Researcher: The target is a DUF5615 domain-containing protein from the PVC group, possibly just one domain of it: MRFIIHGTTASPAIAEALLRHGHKVVSAEEAKIAPDGLPIEFFAACHKAQVDVLTTDAEMADAPFQTPVKFDRSLVFLQLAGGDIEQDDAVDRLFERYKRLTPGRMYTVTETRVKIRQLPGQS

The starting nanobody, numbered sequentially rather than by an antibody scheme, is: EVQLVESGGGLVQAGESLRLSCAASGSPIKYYYAGWYRQPPGKQREGVAAIKPDDSTAYAESVKGRFAISKANAKNTVYLQMNSLRPEDTAVYYCKVRRLLVQYWGQGTQVTVSS

The predicted pose of the binder on its target:
């Protein structure tokens, strides 16, 4: 899978863990994503680039539920209080359980659980 | 079921070294994620270092270059070598192992670093 990593608290350990699980990391420049766009513009651009999203930011993770946007890929929200070790383990826990993520779903990874929600407008 | 017993904690002066051990029983740790965590006084528990079944390692930025995690599968034991200790490394140190949805914690060992 090809992931964009979002969030000011996102550790470099996330990218390393994604690569270890056989996924790719795509930069904002590669995906043609504007650096100062609104969350909805971010998801629309990710949809156009056909990339999956991993974020540590609760507001970004909530944006598809607050305002309609076309985004048919997967969304990962790392809902954690911790840093490098906790974020690395969270990516491991997700992909040890799900080798591939289902398009149109949000996966929330907490300290102990992986929770799944359907993204809006996915049928 | 896995049981974990930490040892090697104690009182040391800044700049000294300690080696923590986490002896596991009940299952071979080679199949587990293994990690060291610490809880400083009055703060939340935080991850320090991890070693994966494939022997890859990860470290918190605050300890990188000073701490080294390792394991001896034949002894079913995980180690944390702590060098150049600082007063801010003072905490209860916990060992954790995890496989899939199941995790096990030790009881912790106190490390106190005086200035």
């Amino acid at each position: 899978m090809r992931f964009i990593i979002h969030g000011t608290t996102a550790s470099p350990a996330i990218a390393e863990a994604l690569l270890r699980h056989g996924h790719k990391v795509v930069s904002a420049e590669e995906a043609k994503i504007a650096p100062d766009g609104l969350p909805i513009e971010f998801f629309a651009a990710c949809h156009k680039a056909q990339v999956d999203v991993l974020t540590t930011d609760a507001e970004m993770a909530d944006a598809p539920f607050q305002t309609p946007v076309k985004f048919d890929r997967s969304l990962v929200f790392l809902q954690l209080a911790g840093g490098d070790i906790e974020q690395d383990d969270a990516v491991d826990r997700l992909f040890e359980r799900y080798k591939r993520l289902t398009p149109g779903r949000m996966y929330t990874v907490t300290e102990t659980r992986v929770k799944i929600r359907q993204l809006p407008g996915q049928s | 079921e896995v049981q974990l017993v930490e040892s090697g904690g104690g009182l040391v002066q800044a700049g000294e070294s300690l080696r923590l051990s986490c002896a596991a029983s009940g299952s071979p740790i080679k199949y587990y994620y293994a990690g060291w965590y610490r809880q400083p006084p009055g703060k939340q528990r935080e991850g320090v270092a991890a070693i994966k079944p494939d022997d890859s390692t990860a470290y918190a930025e605050s300890v990188k270059g000073r701490f080294a995690i390792s394991k001896a599968n034949a002894k079913n034991t995980v180690y944390l070598q702590m060098n150049s200790l600082r007063p801010e490394d003072t905490a209860v140190y916990y060992c954790k192992v995890r496989r899939l949805l199941v995790q096990y914690w030790g009881q912790g060992t106190q490390v106190t670093v005086s200035s």

Where does it sit?

Modeller: On a mostly helical, acidic patch of the target, where Asp84, Glu86, Asp88, Asp89, Asp92 and Glu96 lie alongside hydrophobic Ile85 and basic Arg20 and Arg93. The nanobody meets it with all three CDR loops and part of its framework. All structures and binding outcomes here are computational predictions, and none has been measured.

Researcher: What do the binder substitutions Tyr33→Phe in CDR1 and Tyr59→Ala in CDR2 do?

Modeller: Computed binding is essentially unchanged. Phe33 rests against target Asp89 as the tyrosine does, and position 59 only grazes target Asp84 and Ile85 either way. The starting design stays as the working design.

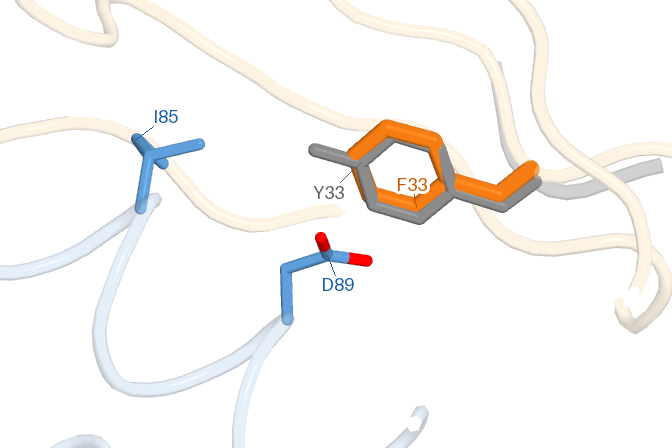
Tyr33→Phe beside target Ile85 and Asp89, with the old side chain gray, the new one orange and target residues blue. Throughout, dashed lines are the polar contacts of just the one model drawn; the text goes by what most predictions agree on, which may be fewer bonds.

Researcher: And Tyr33→Gly with Lys52→Asn in CDR2?

Modeller: This variant is expected to be a much weaker binder. It gives up the ring against target Asp89 and the lysine's salt bridges to target Asp88 and Asp92. No reliable pose emerges, and the two effects cannot be separated.

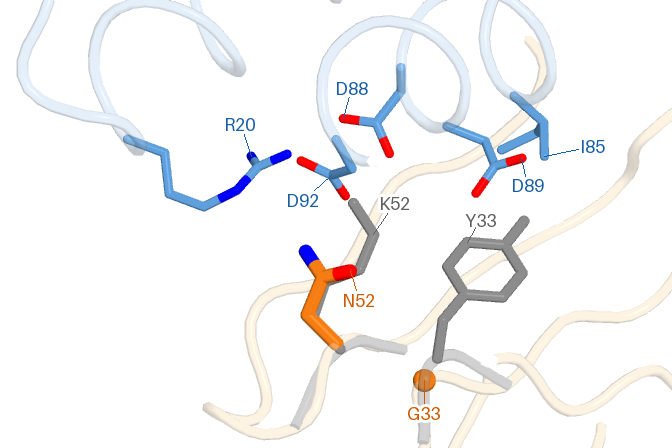
Tyr33→Gly and Lys52→Asn overlaid on the earlier pose, near target Asp88, Asp89 and Asp92.

Researcher: What about Arg98→Met and Leu101→Asn in CDR3?

Modeller: Computed binding goes down sharply, leaving the placement uncertain. Arg98 forms salt bridges with target Asp89 and Glu96, which neutral methionine cannot replace. Leu101's contact with target Arg97 may also matter.

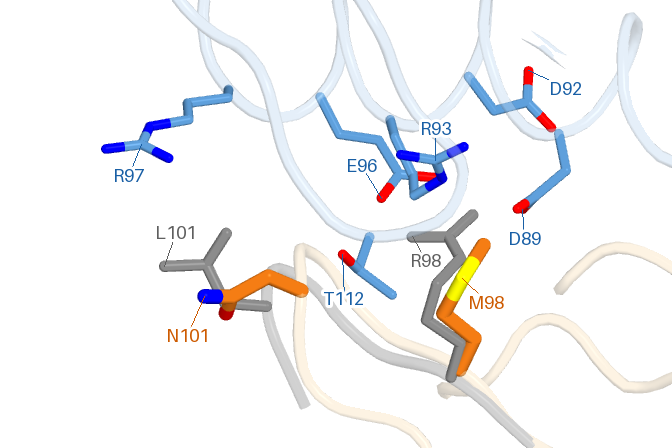
Arg98→Met and Leu101→Asn overlaid on the earlier pose, near target Asp89, Glu96 and Arg97.

Researcher: Lys52→Pro on its own?

Modeller: Computed binding goes up, and this becomes the working design. Lys52 pairs with target Asp88 and Asp92 but sits near the like charge of target Arg20. Neutral proline nestles against Arg20, while binder Tyr33 gains hydrogen bonds to Asp88 and the Asp89 backbone, plus contact with Asp92. Those gains and the relieved repulsion plausibly outweigh the lost salt bridges.

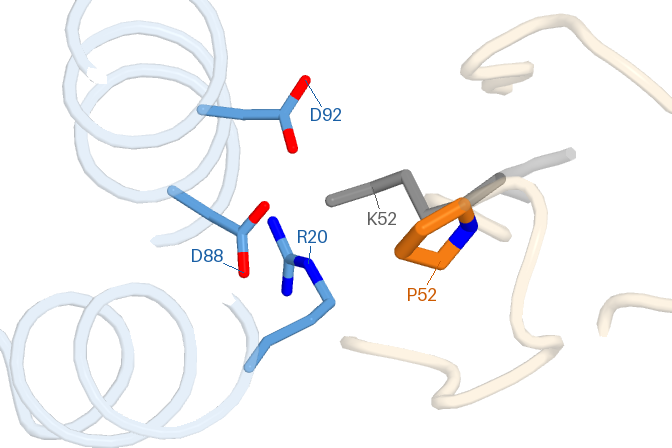
Lys52→Pro beside target Arg20, Asp88 and Asp92.

Researcher: How does Arg98→Asn with Leu101→Phe compare?

Modeller: It is expected to be a far weaker binder, with no dependable pose. In the working design Arg98 bridges target Asp89, Asp92 and Glu96, while Leu101 only brushes the target. That suggests losing the long, charged arginine is the larger cost.

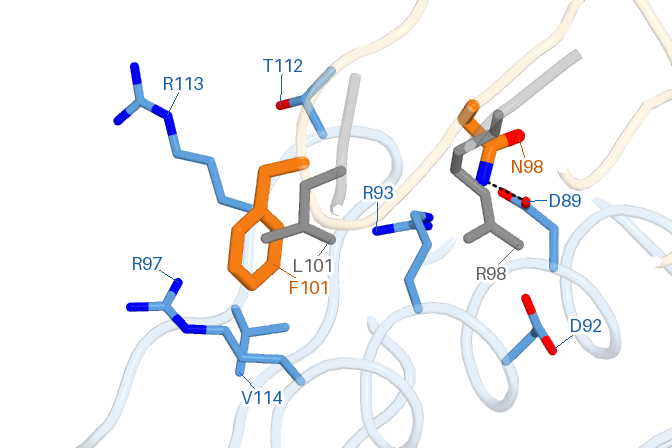
Arg98→Asn and Leu101→Phe near target Asp89, Asp92 and Arg93.

Researcher: Tyr33→Ile together with Ser56→Gly in CDR2?

Modeller: Computed binding drops steeply, and the complex cannot be placed with confidence. Isoleucine cannot supply Tyr33's hydrogen bonds to target Asp88 and Asp89. Ser56 hardly meets target Arg20, though glycine could loosen the loop.

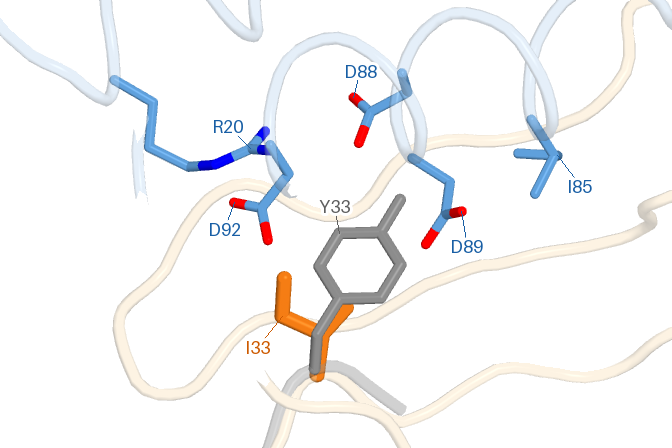
Tyr33→Ile overlaid on the earlier pose, near target Asp88, Asp89 and Asp92.

Researcher: What happens with Tyr33→Trp and Ser56→Met?

Modeller: A much weaker binder is expected. Trp33 still hydrogen-bonds to target Asp88 and lies against Ile85, Asp89 and Asp92, while Met56 leans on target Arg20. The bond to the Asp89 backbone disappears, but the contacts don't explain so large a fall.

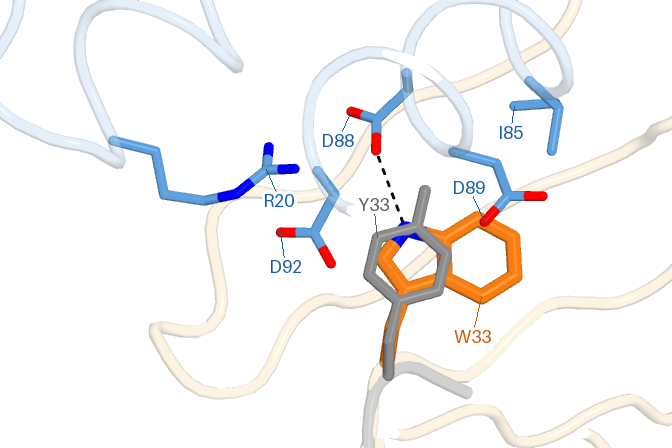
Tyr33→Trp beside target Ile85, Asp88, Asp89 and Asp92.

Researcher: And Tyr33→Asn with Pro52→Gln?

Modeller: Computed binding goes far down, with no trustworthy pose. Asparagine is polar, but probably too short to reproduce the tyrosine's contacts across target Asp88, Asp89 and Asp92. Proline's fit against target Arg20 changes too, so neither substitution is isolated.

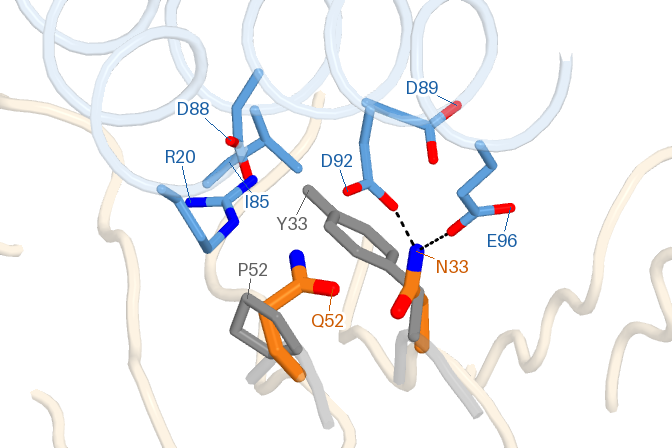
Tyr33→Asn and Pro52→Gln near target Arg20, Asp88, Asp89 and Asp92.

Researcher: What about Arg98→Lys and Arg99→Lys in CDR3?

Modeller: The variant is expected to be a much weaker binder, and its position is unresolved. Arg99 only skims target Glu96, whereas Arg98 engages three target carboxylates. Charge is preserved, so arginine's broad guanidinium group, which can bond to several partners at once, may be what counts.

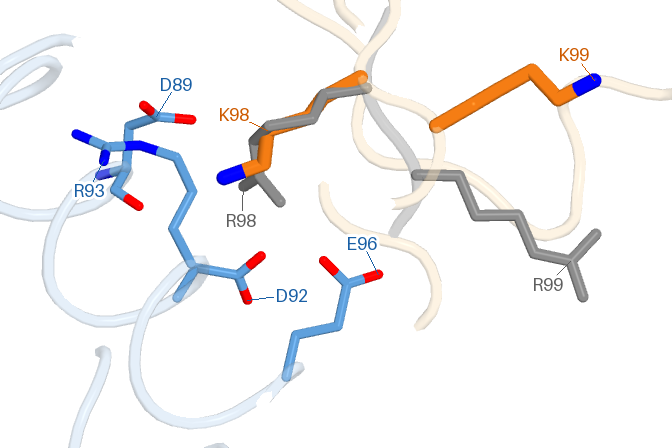
Arg98→Lys and Arg99→Lys overlaid on the earlier pose, near target Asp89, Asp92 and Glu96.

Researcher: Tyr33→Asp alone?

Modeller: Computed binding falls heavily, and no convincing pose remains. A hydrogen-bonding ring gives way to a short acid facing target Asp88, Asp89 and Asp92, where repulsion is likely.

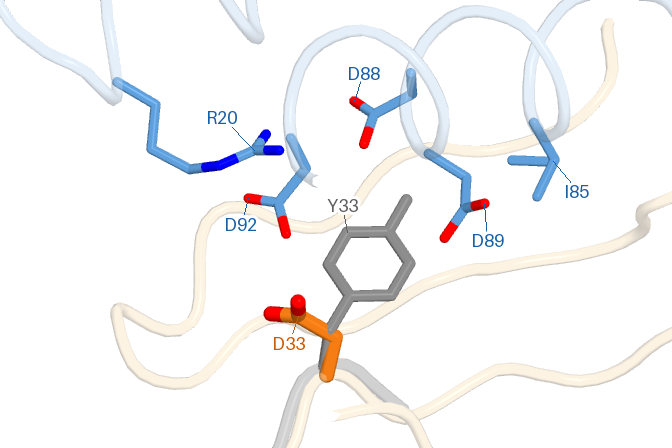
Tyr33→Asp overlaid on the earlier pose, near target Asp88, Asp89 and Asp92.

Researcher: Tyr33→Arg with Ala58→Val in CDR2?

Modeller: This is expected to be a stronger binder and becomes the working design. Arg33 forms salt bridges with target Asp88, Asp89 and Asp92 and hydrogen-bonds to the Ile85 backbone, despite lying near Arg20. Val58 fits against target Ile85 and Asp88, which alanine scarcely reaches. Either could contribute, and the gain comes even though binder Lys96 loses its bridge to Asp89, Arg98 its bridge to Asp92, and Ala50 its contact with Ile85.

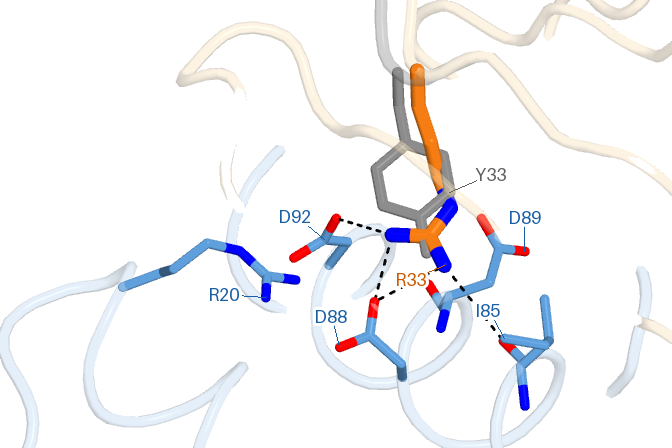
Tyr33→Arg beside target Ile85, Asp88, Asp89 and Asp92.

Researcher: What of Thr57→Ser in CDR2 and Leu100→Ile in CDR3?

Modeller: Computed binding goes down a long way. Position 57 has no lasting target contact with either residue. Leu100's backbone hydrogen-bonds to target Glu96, whereas Ile100 only brushes Glu96 and Arg93. Isoleucine branches closer to the backbone and might shift the loop.

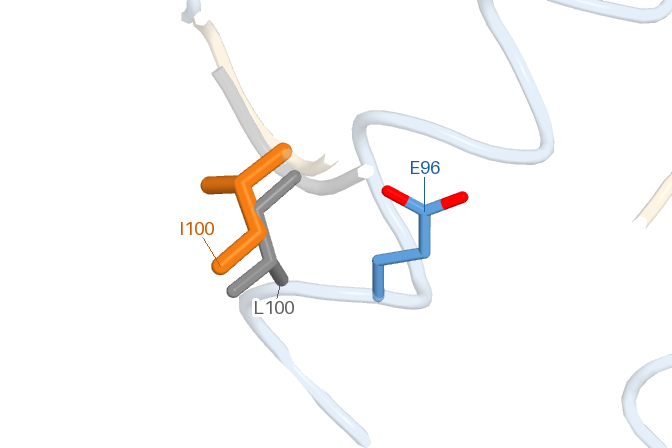
Leu100→Ile beside target Glu96.

Researcher: Arg33→Glu with Arg98→Trp?

Modeller: A far weaker binder is expected, without a credible pose. Both arginines that pair with the target's acidic stretch are gone, and Glu33 would probably be repelled by target Asp88, Asp89 and Asp92.

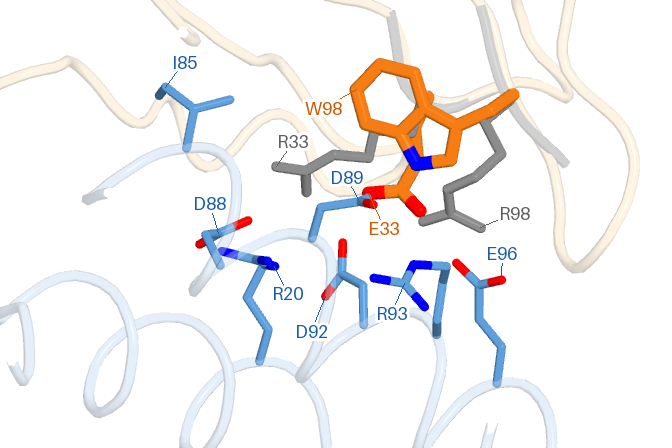
Arg33→Glu and Arg98→Trp overlaid on the earlier pose, near target Asp88, Asp89, Asp92 and Glu96.

Researcher: Ala34→Leu in CDR1 and Asp54→Ser in CDR2?

Modeller: Computed binding goes up, making this the working design. The contacts don't show why: position 34 makes no steady contact before or after, and Ser54 touches target Arg20 less than the aspartate does. Less negative charge near an acidic surface, or better packing inside the nanobody, might help.

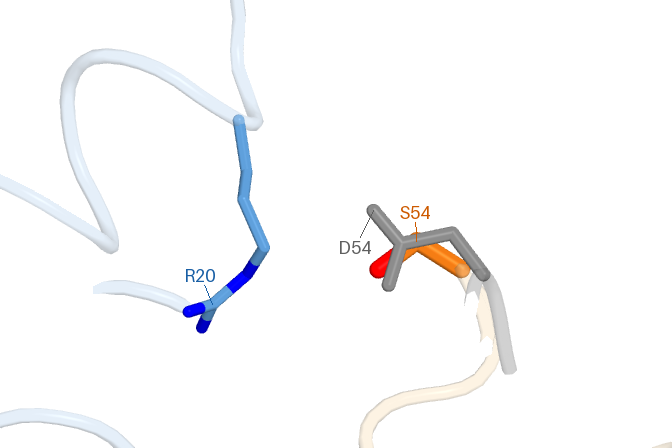
Asp54→Ser beside target Arg20.

Researcher: How about Pro52→Gln with Tyr59→His?

Modeller: Computed binding holds about level, so the working design stays. Gln52 keeps the contact with target Arg20 and adds a hydrogen bond to Asp92, while His59 just grazes target Ile85. Binder Lys96 and Arg98 regain their bridges to Asp89 and Asp92, respectively, with no net benefit. Proline seems not to be essential here.

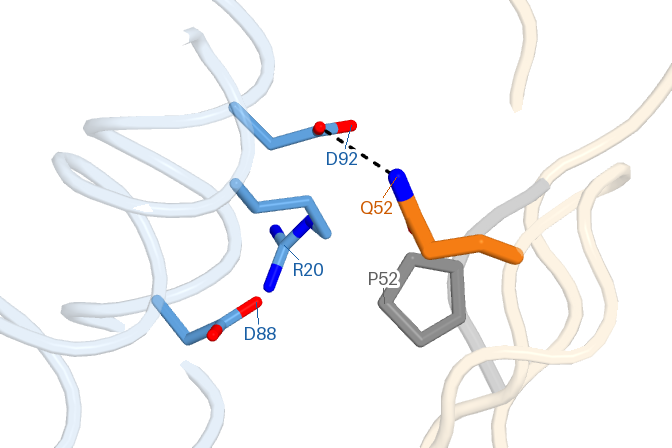
Pro52→Gln beside target Arg20, Asp88 and Asp92.

Researcher: And Pro52→Glu with Val58→Arg?

Modeller: It is expected to be a much weaker binder. Glu52 pairs with target Arg20 but sits near Asp88 and Asp92. Arg58 pairs with Asp88 but sits near Arg20 and gives up valine's contact with Ile85. Each new attraction thus comes with a likely repulsion. Although Lys96 and Arg98 gain bridges, binder Arg33 loses its bridge to Asp92, and Glu61 its backbone hydrogen bond to target Asp84.

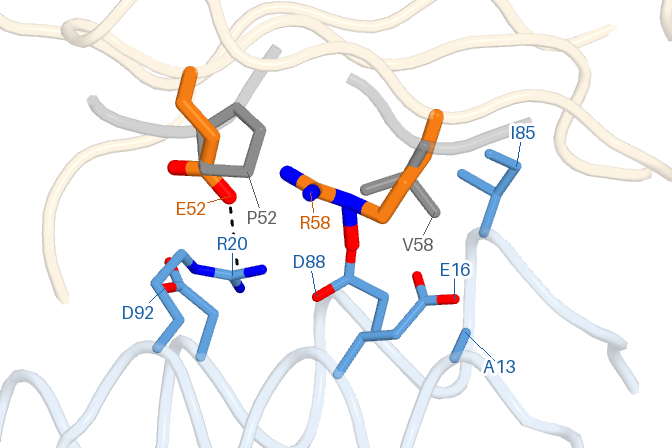
Pro52→Glu and Val58→Arg near target Arg20, Ile85, Asp88 and Asp92.

Researcher: Leu100→Ile by itself?

Modeller: Computed binding goes down. In this working design leucine only skims target Glu96, and isoleucine skims Glu96 and Arg93, so the contacts offer little explanation. Both variants carrying Ile100 fare worse, which may reflect an effect on CDR3 shape.

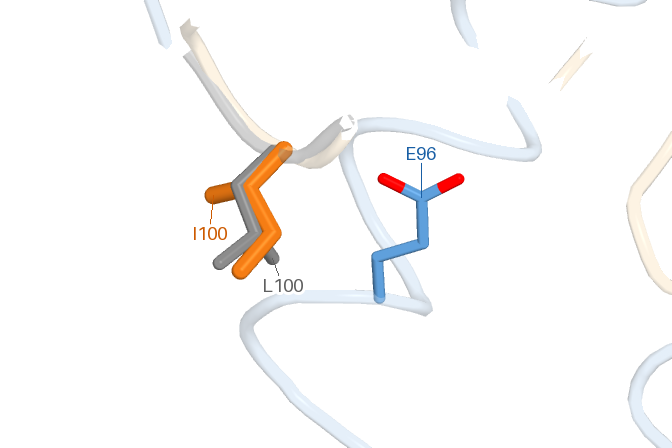
Leu100→Ile next to target Glu96.

Researcher: What about Arg33→Asn with Leu101→Phe?

Modeller: Computed binding goes down greatly. Asn33 makes a hydrogen bond to target Asp92 in place of arginine's salt bridges across the aspartates. Phe101 spreads over target Arg93 and Glu111 through Val114, where leucine only brushes Thr112. That added surface apparently cannot make up for the arginine, though the phenylalanine could carry its own cost.

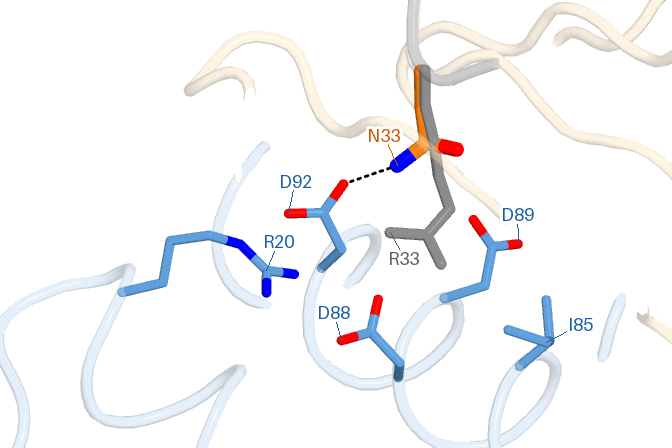
Arg33→Asn beside target Asp88, Asp89 and Asp92.

Researcher: Which design comes out best overall?

Modeller: The one carrying Tyr33→Arg, Ala34→Leu, Lys52→Pro, Asp54→Ser and Ala58→Val. It has a confidently predicted interface and is expected to be a much stronger binder than the start: EVQLVESGGGLVQAGESLRLSCAASGSPIKYYRLGWYRQPPGKQREGVAAIPPSDSTVYAESVKGRFAISKANAKNTVYLQMNSLRPEDTAVYYCKVRRLLVQYWGQGTQVTVSS

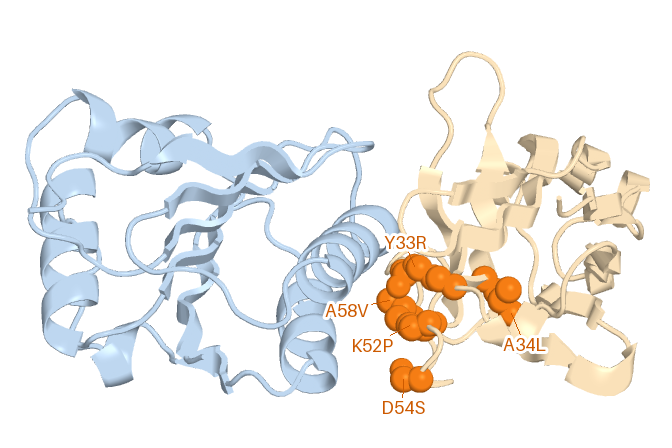
The final complex, with the target pale blue, the binder pale orange and side chains that differ from the start as orange spheres.

Researcher: So what does this target want from a binder?

Modeller: The predictions favor arginines at binder positions 33 and 98, the first spanning target Asp88, Asp89 and Asp92 and the second pairing with Asp89 and Glu96. Position 52, between target Arg20 and the aspartates, does best with a neutral residue, proline or apparently glutamine. Val58 and framework Tyr37 give target Ile85 hydrophobic company, while the backbones of framework Gly47 and Glu61 hydrogen-bond to target Glu86 and Asp84. Leu34 and Ser54 are favored as a pair, for unclear reasons.

The predictions disfavor acidic or short side chains at 33, charge at 52 and isoleucine at 100. Every variant replacing Arg98 also fares badly, even with lysine, though each carries a second substitution. On this mixed surface, a new salt bridge looks most useful when its pull outweighs the like charges beside it.